User: A tyrosine on a loop of my target, a flavin reductase family protein from Pseudomonadota, meets both CDR1 and CDR3 of a nanobody.

Target: MSLDTRDFRRALGTFATGVTVVTSRGPGGEPLGVTANSFNSVSLDPPLVLFSLDRGAYSLKAFEAAGVFAINILSERQRHLSEGFARSRSDKWRNVAYEVWDTGAPILTDSLASFECLTHSTHDGGDHVIFVGRVQRLRYSEEGLPLLYFRGGYCALGQTE

Starting nanobody: QVQLQESGGGLVQAGDSLRLSCTTSGSTFRIYSMGWFRQAPGEEREFGASIGGNGYTKYADSVKGRFTISRDNAKNTVYLQMNSLKAEDTAVYYCAAAGEFSLNPFGDPDYWGQGTQVTVSS

In silico complex, binder last:
Amino acid sequence: MSLDTRDFRRALGTFATGVTVVTSRGPGGEPLGVTANSFNSVSLDPPLVLFSLDRGAYSLKAFEAAGVFAINILSERQRHLSEGFARSRSDKWRNVAYEVWDTGAPILTDSLASFECLTHSTHDGGDHVIFVGRVQRLRYSEEGLPLLYFRGGYCALGQTE
Amino acid sequence: QVQLQESGGGLVQAGDSLRLSCTTSGSTFRIYSMGWFRQAPGEEREFGASIGGNGYTKYADSVKGRFTISRDNAKNTVYLQMNSLKAEDTAVYYCAAAGEFSLNPFGDPDYWGQGTQVTVSS
């Protein structure tokens, strides 16, 4: 008896997440970026975070070879970045504002937070590869609201009571 | 914007083979993950098979060993070869495309075709 994939997807979708763009640099120095919501914290000492990337992703080999990446947590005003990095390759980086810190990975401006990482390890995650990053530099905003993802769709943080 | 057009559906007998094709328009077919989903009458749409821009394939258990997905990047076309068809394979088959991301780990692909009917009689 196999697990029903539709049920599994629905159950996973009940876990609301933020949205990130994970960035790195390619072998020619070109910027890389993919939209992901698989980000999670791992450890405070050493400071570790993770994300996972589909083994079918075009950029997978480049991310593996780079040895670095940055995680950019998107604000509610940055849905266009999430959609842009998910859909278009040829003009992905057009009109995308970013700076570069120590690794060459793009640090997206106006992100809610950014974590610049050295790749600590990678792990087999079935049809995904799990990337664990050691955070060497970060920035976060005290202001702004997150872009959220819930039940397969974007949503906004509701009002508190 | 990506547009998808399926072809190759039809009526066949159990045990027969059928090959579906899906041609894409728009930019950068090479980087998209392409897939086939199907929907039987009264059922929800379900995953069948996918092939990443890098060639990595995935199959639902119900079709593994019988169906083969492939892509021809020069023709911007993805194929689904369906062998040993069963009555349970009767459905509308949809071509789908997703960009390279983990955001929608388990939600819908970004783009869908109109679907092509496959009917398998016994």

What surrounds that tyrosine?

Advisor: It is the target's Y58, numbering sequentially along each chain rather than by an antibody scheme. The site also includes the acidic D54 and D127, a basic loop from R87 to K92, and a patch formed by V19, T35, N37 and Y149. All structures and binding outcomes here come from evaluating computer-modelled interfaces, and none is measured. Each candidate is compared with the template, the best design so far.

User: What about Y to K at position 56, F to M at 101 and S to T at 102?

Advisor: The binder's Y56 rests against target R55, G56 and D127, its F101 against T35 and A86, and its S102 pairs backbones with T35. The candidate ranks far lower. No reliable arrangement emerges, so contacts cannot identify the cause.

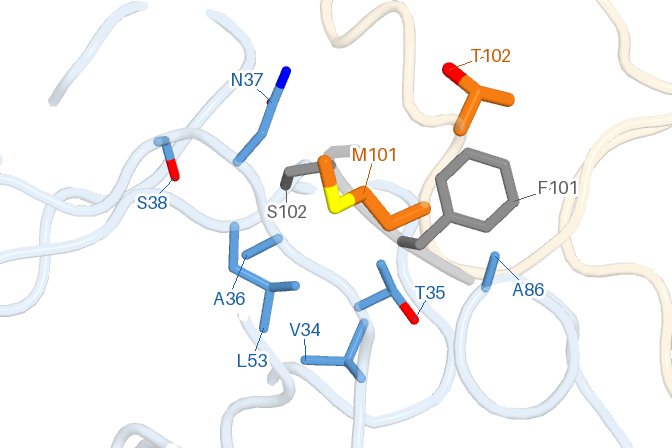
F to M at position 101 and S to T at 102, old side chains gray and new orange, with target residues including T35 and A86 in blue. These views use one predicted model apiece and draw its polar contacts as dashes; the discussion ignores those that don't recur across predictions.

User: And L to N at position 103 with P to R at 105?

Advisor: In CDR3, L103 covers target V19, T35, N37, Y149 and Y154, while P105 grazes N37. The pair is predicted to be tolerated, ranking about level, and the template stays. N103 makes only glancing contacts and R105 none that persist. The leucine's packing may be dispensable, though a new hydrogen bond from binder D61 to target S2 could compensate.

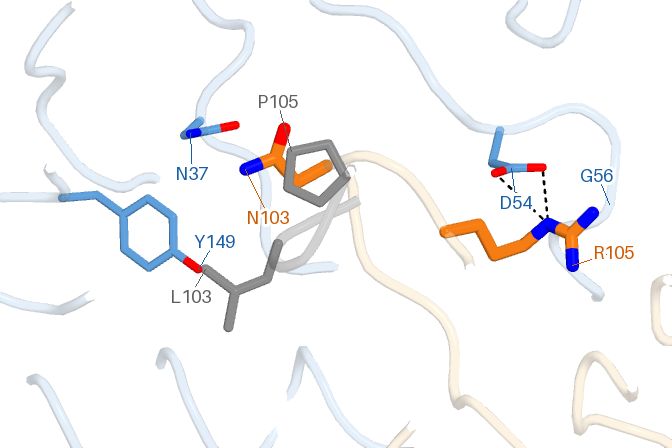
L to N at position 103 and P to R at 105 near target N37 and Y149, with the old binder overlaid on the new pose.

User: Take F to Y at position 101, L to E at 103 and F to W at 106.

Advisor: Alongside F101 and L103, this replaces the CDR3 ring lying against target R9 and L12. The candidate is predicted to bind worse. Y101 keeps target A86 but loses T35, W106 only skims R9, and E103 brushes D54. Looser packing or repulsion between acids could be responsible.

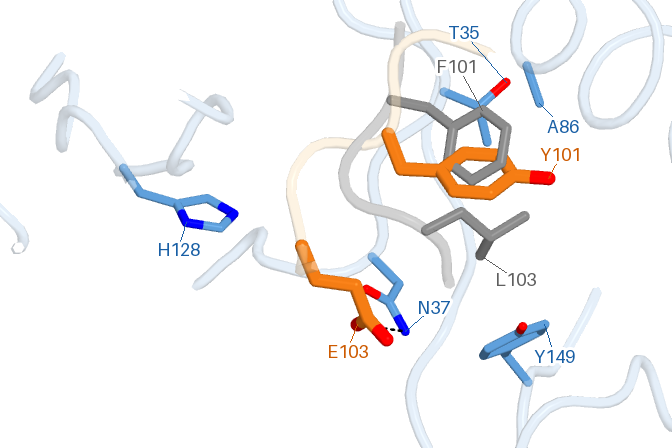
L to E at position 103 and F to Y at 101 near target N37 and A86, with the old binder overlaid on the new pose.

User: How about Y to H at position 56, K to N at 58 and S to Y at 102?

Advisor: In CDR2, Y56 leans on target D127 and K58 forms salt bridges with D54 and D127; CDR3's S102 bonds to T35. This is expected to be a much weaker binder, with no dependable pose. Lost charge pairing or crowding at 102 are plausible causes.

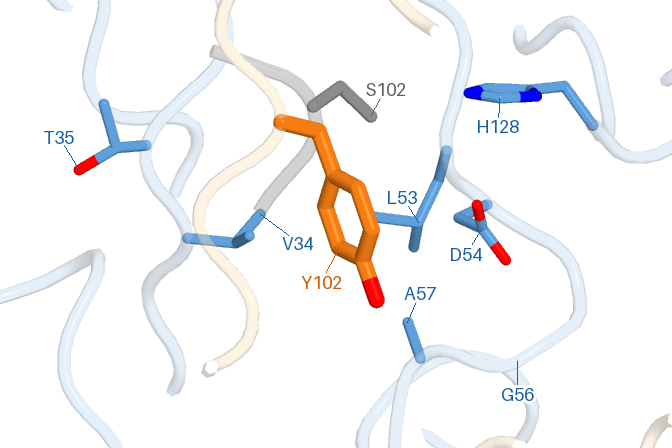
S to Y at position 102, with target T35, L53 and H128.

User: What of R to L at position 30 and I to R at 31?

Advisor: Both original CDR1 residues lie against target Y58. The substitutions are predicted to boost binding and enter the template. L30 hardly reaches Y58, but R31 keeps Y58 and S88, adds S90, and hydrogen-bonds through its backbone to S88. Binder D108 gains a salt bridge with target R9, while hydrogen bonds to target R87 and G56 drop out. Arginine's long, polar side chain probably suits the serine-bearing loop.

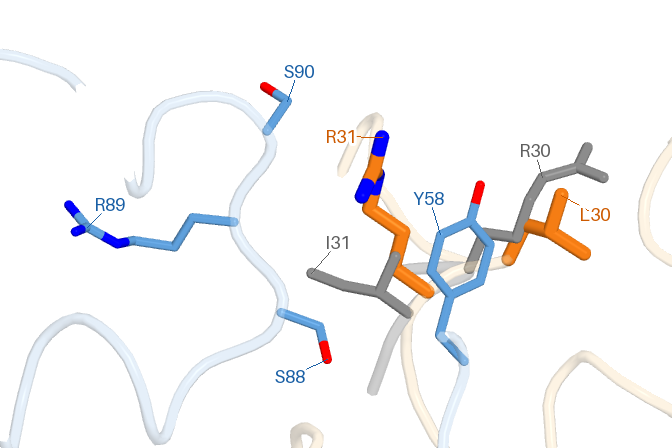
I to R at position 31 and R to L at 30, with target Y58, S88 and S90.

User: And S to D at position 33, E to D at 100 and F to L at 101?

Advisor: Binder S33 hydrogen-bonds to target G56, and F101 touches A86. Binder E100 forms a salt bridge with K92 and hydrogen bonds with S59, A86 and S88. The candidate ranks far lower and has no trustworthy placement. Aspartate keeps the charge but may be too short for that network, although the other substitutions could contribute.

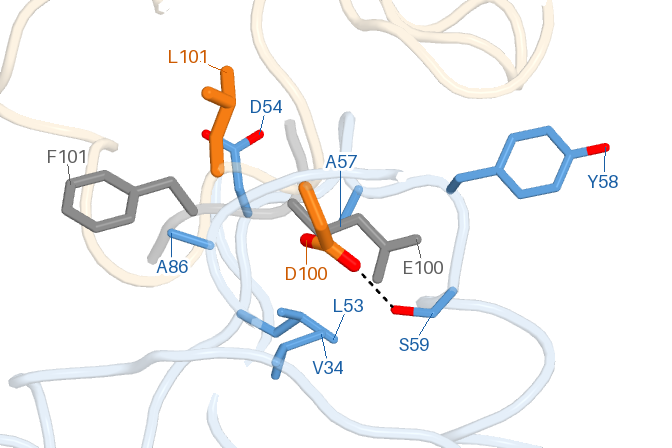
E to D at position 100 and F to L at 101, with target V34, S59 and A86.

User: What about G to E at position 99 with E to I at 100?

Advisor: Binder G99 skirts target A86, R87 and S88, beside E100's polar network. The pair is predicted to be severely damaging, leaving the pose uncertain. Isoleucine cannot form a salt bridge, and a side chain at 99 may not fit.

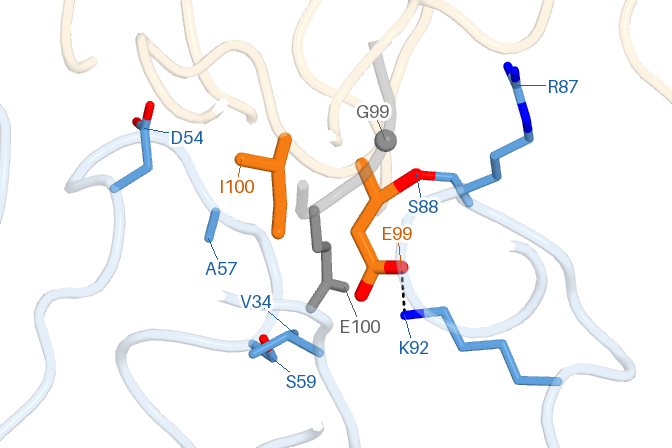
E to I at position 100 and G to E at 99, with target S59, R87 and K92.

User: Take G to N at position 52 and Y to R at 111.

Advisor: CDR2's G52 just brushes target G56, as CDR3's Y111 does R87. The candidate is predicted to bind far worse, with no convincing complex. Such light contacts do not explain the drop; altered loop shape is one possibility.

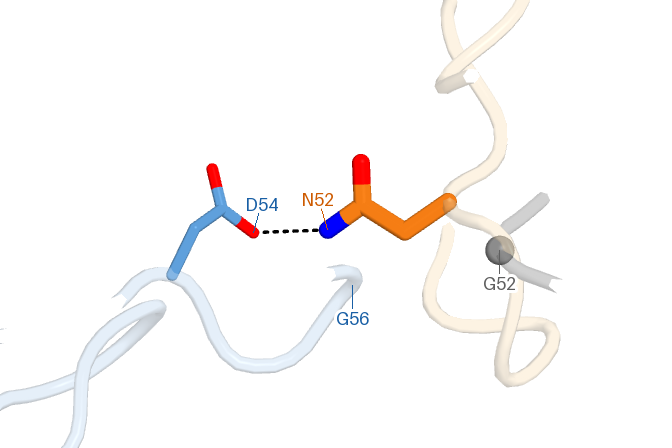
G to N at position 52, with target D54 and G56.

User: How about T to D at position 28 and D to E at 110?

Advisor: CDR1's T28 grazes target S88 and S90, and CDR3's D110 grazes A86 and R87. This candidate ranks higher and becomes the template. E110 now settles against target R87, D28 lightly touches S88, R89 and S90, and binder N104 gains contact with L12. Extra negative charge and longer reach probably complement the basic loop.

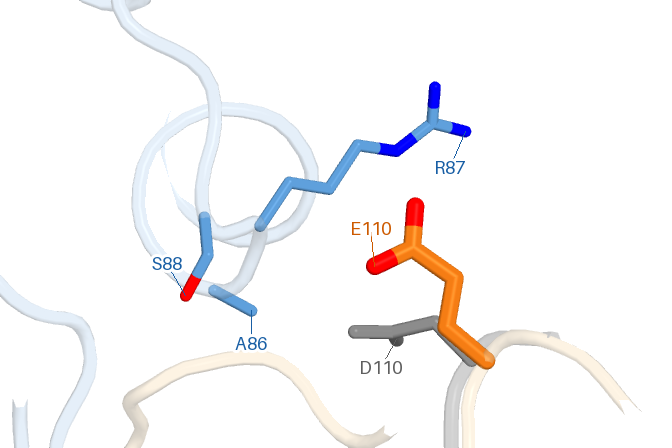
D to E at position 110, with target A86, R87 and S88.

User: What of S to T at position 33, S to G at 102 and L to G at 103?

Advisor: Binder S33 bonds to target G56. In this template, S102 bonds to the backbones of target T35, N37 and S52, while L103 covers T35, N37 and Y149. The set is predicted to be advantageous and is carried forward. T33 preserves its bond, G102 still pairs with T35 and N37, and G103's backbone bonds to H128. Binder D28 also gains hydrogen bonds to target S90. Glycine's flexibility may let CDR3 fit through its main chain, though no substitution is isolated.

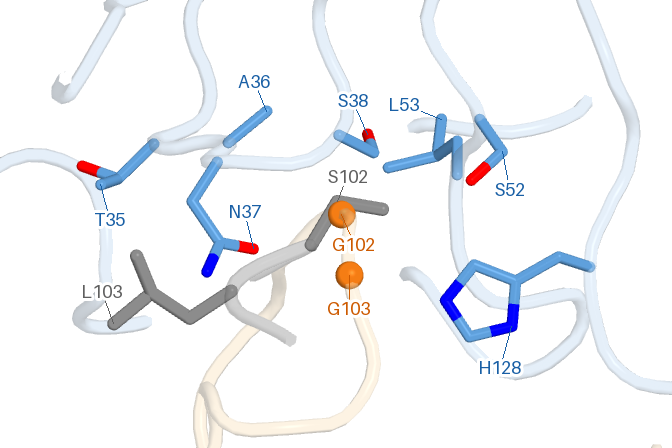
S to G at position 102 and L to G at 103, with target T35, N37 and H128.

User: And G to D at position 103, D to T at 108 and E to Y at 110?

Advisor: Binder G103 bonds to target H128, D108 currently has no stable partner, and E110 now forms a salt bridge with R87. The substitutions are predicted to diminish binding. D103 and T108 hold no lasting contact, and Y110 lies against target A86 and R87 without the salt bridge. Binder G102 also loses its bond to N37. Both lost charge pairing and disturbed backbone bonding may matter.

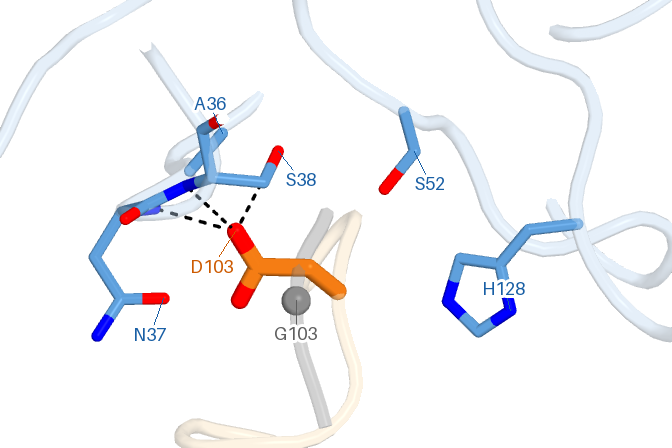
G to D at position 103, with target N37, S52 and H128.

User: Take Y to I at position 32, G to S at 52 and Y to F at 56.

Advisor: Binder Y32 rests on target S88, G52 skims G56, and Y56 covers R55, G56 and D127. The candidate ranks far lower. I32 scarcely reaches S88, S52 presses on G56, and F56 retains the tyrosine's contacts. Binder D28 lets go of target S90, suggesting a loosened CDR1, but the contacts only partly explain so large a fall.

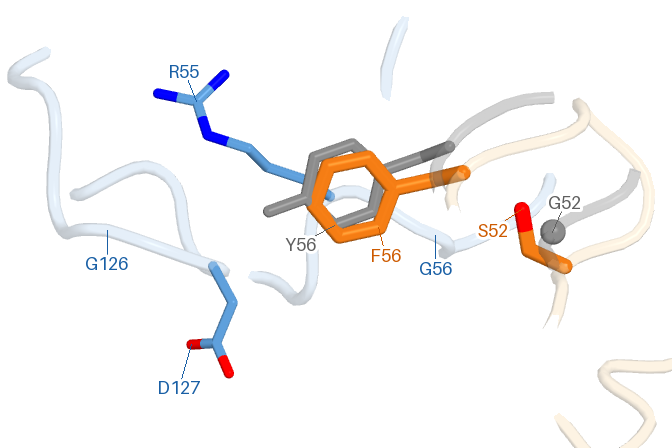
Y to F at position 56 and G to S at 52, with target R55, G56 and D127.

User: What about R to S at position 31 with E to P at 100?

Advisor: Binder R31 spans target Y58, S88 and S90, and E100 links S59 with K92. A far weaker binder is expected, and its placement is unresolved. Proline lacks both the carboxylate and a backbone hydrogen-bond donor, which likely breaks the network, while serine lacks arginine's reach.

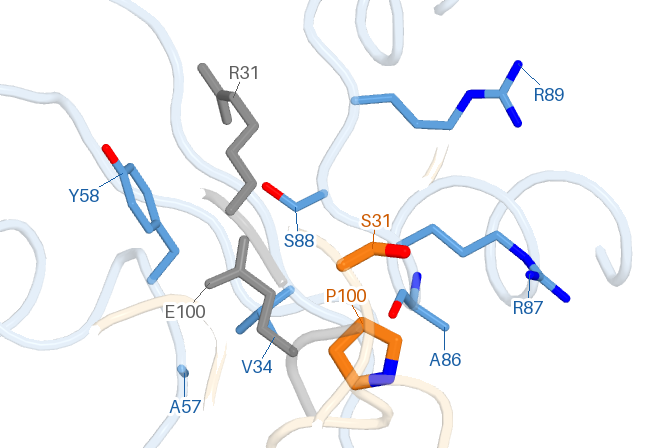
E to P at position 100 and R to S at 31, with target Y58, A86 and S88.

User: And Y to D at position 56 with P to E at 105?

Advisor: Binder Y56 sits against target R55, G56 and D127, while P105 grazes R9 and Y149. This candidate is predicted to bind much worse and yields no reliable pose. Aspartate removes the ring and may repel target D127, and losing proline could slacken CDR3.

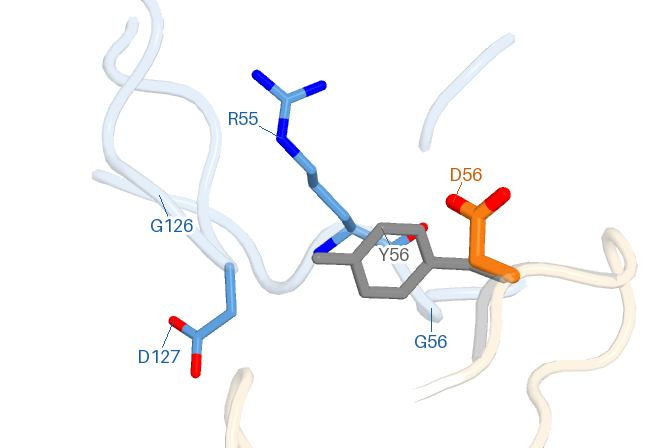
Y to D at position 56 near target R55 and D127, with the candidate overlaid on the template's pose.

User: How about K to R at position 58 and F to M at 106?

Advisor: Binder K58 pairs with target D54 and D127, and F106 now occupies the V19, T35, N37 and Y149 patch. The candidate ranks lower. R58 keeps the salt bridges, but M106 leaves the patch for target R9, so lost aromatic packing seems the likelier cause.

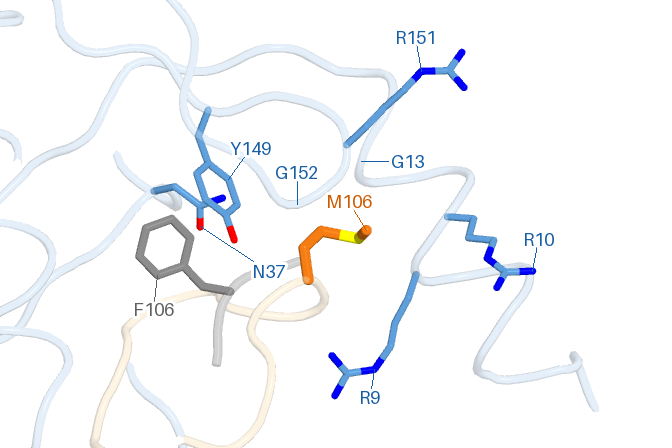
F to M at position 106, with target R9, N37 and Y149.

User: Which design leads overall?

Advisor: The template carrying D28, L30, R31, T33, G102, G103 and E110 is predicted to bind far better than the starting nanobody, with a confidently modelled interface.

Its sequence: QVQLQESGGGLVQAGDSLRLSCTTSGSDFLRYTMGWFRQAPGEEREFGASIGGNGYTKYADSVKGRFTISRDNAKNTVYLQMNSLKAEDTAVYYCAAAGEFGGNPFGDPEYWGQGTQVTVSS

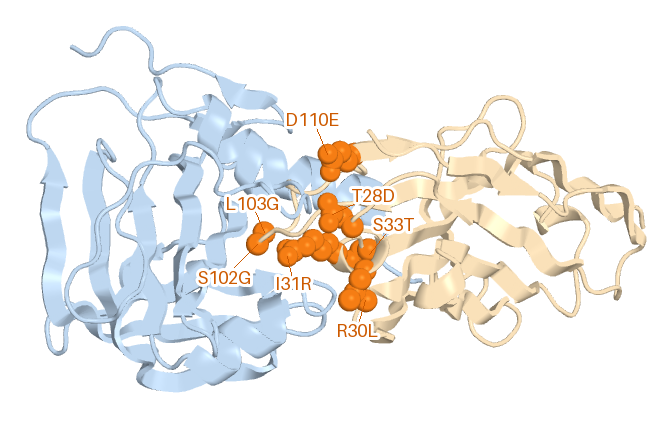
The whole final complex, target pale blue and binder pale orange, with side chains that differ from the start as orange spheres.

User: What does this target want from a binder?

Advisor: The predictions favor glutamate at binder position 100, reaching target S59 and K92, and a positive charge at 58 facing D54 and D127, with tyrosine at 56 alongside. In CDR3, they favor glycines at 102 and 103 for backbone hydrogen bonds, with phenylalanine at 106 covering the V19 and Y149 patch. Along the target's basic loop, they favor acids at binder positions 28 and 110, arginine at 31 and tyrosine at 32.

Because the substitutions come in groups, each preference is an inference. Within that limit, the predictions argue against replacing the binder's E100 or Y56, enlarging its G52, placing anything bigger than serine at 102, or putting an acid at 103.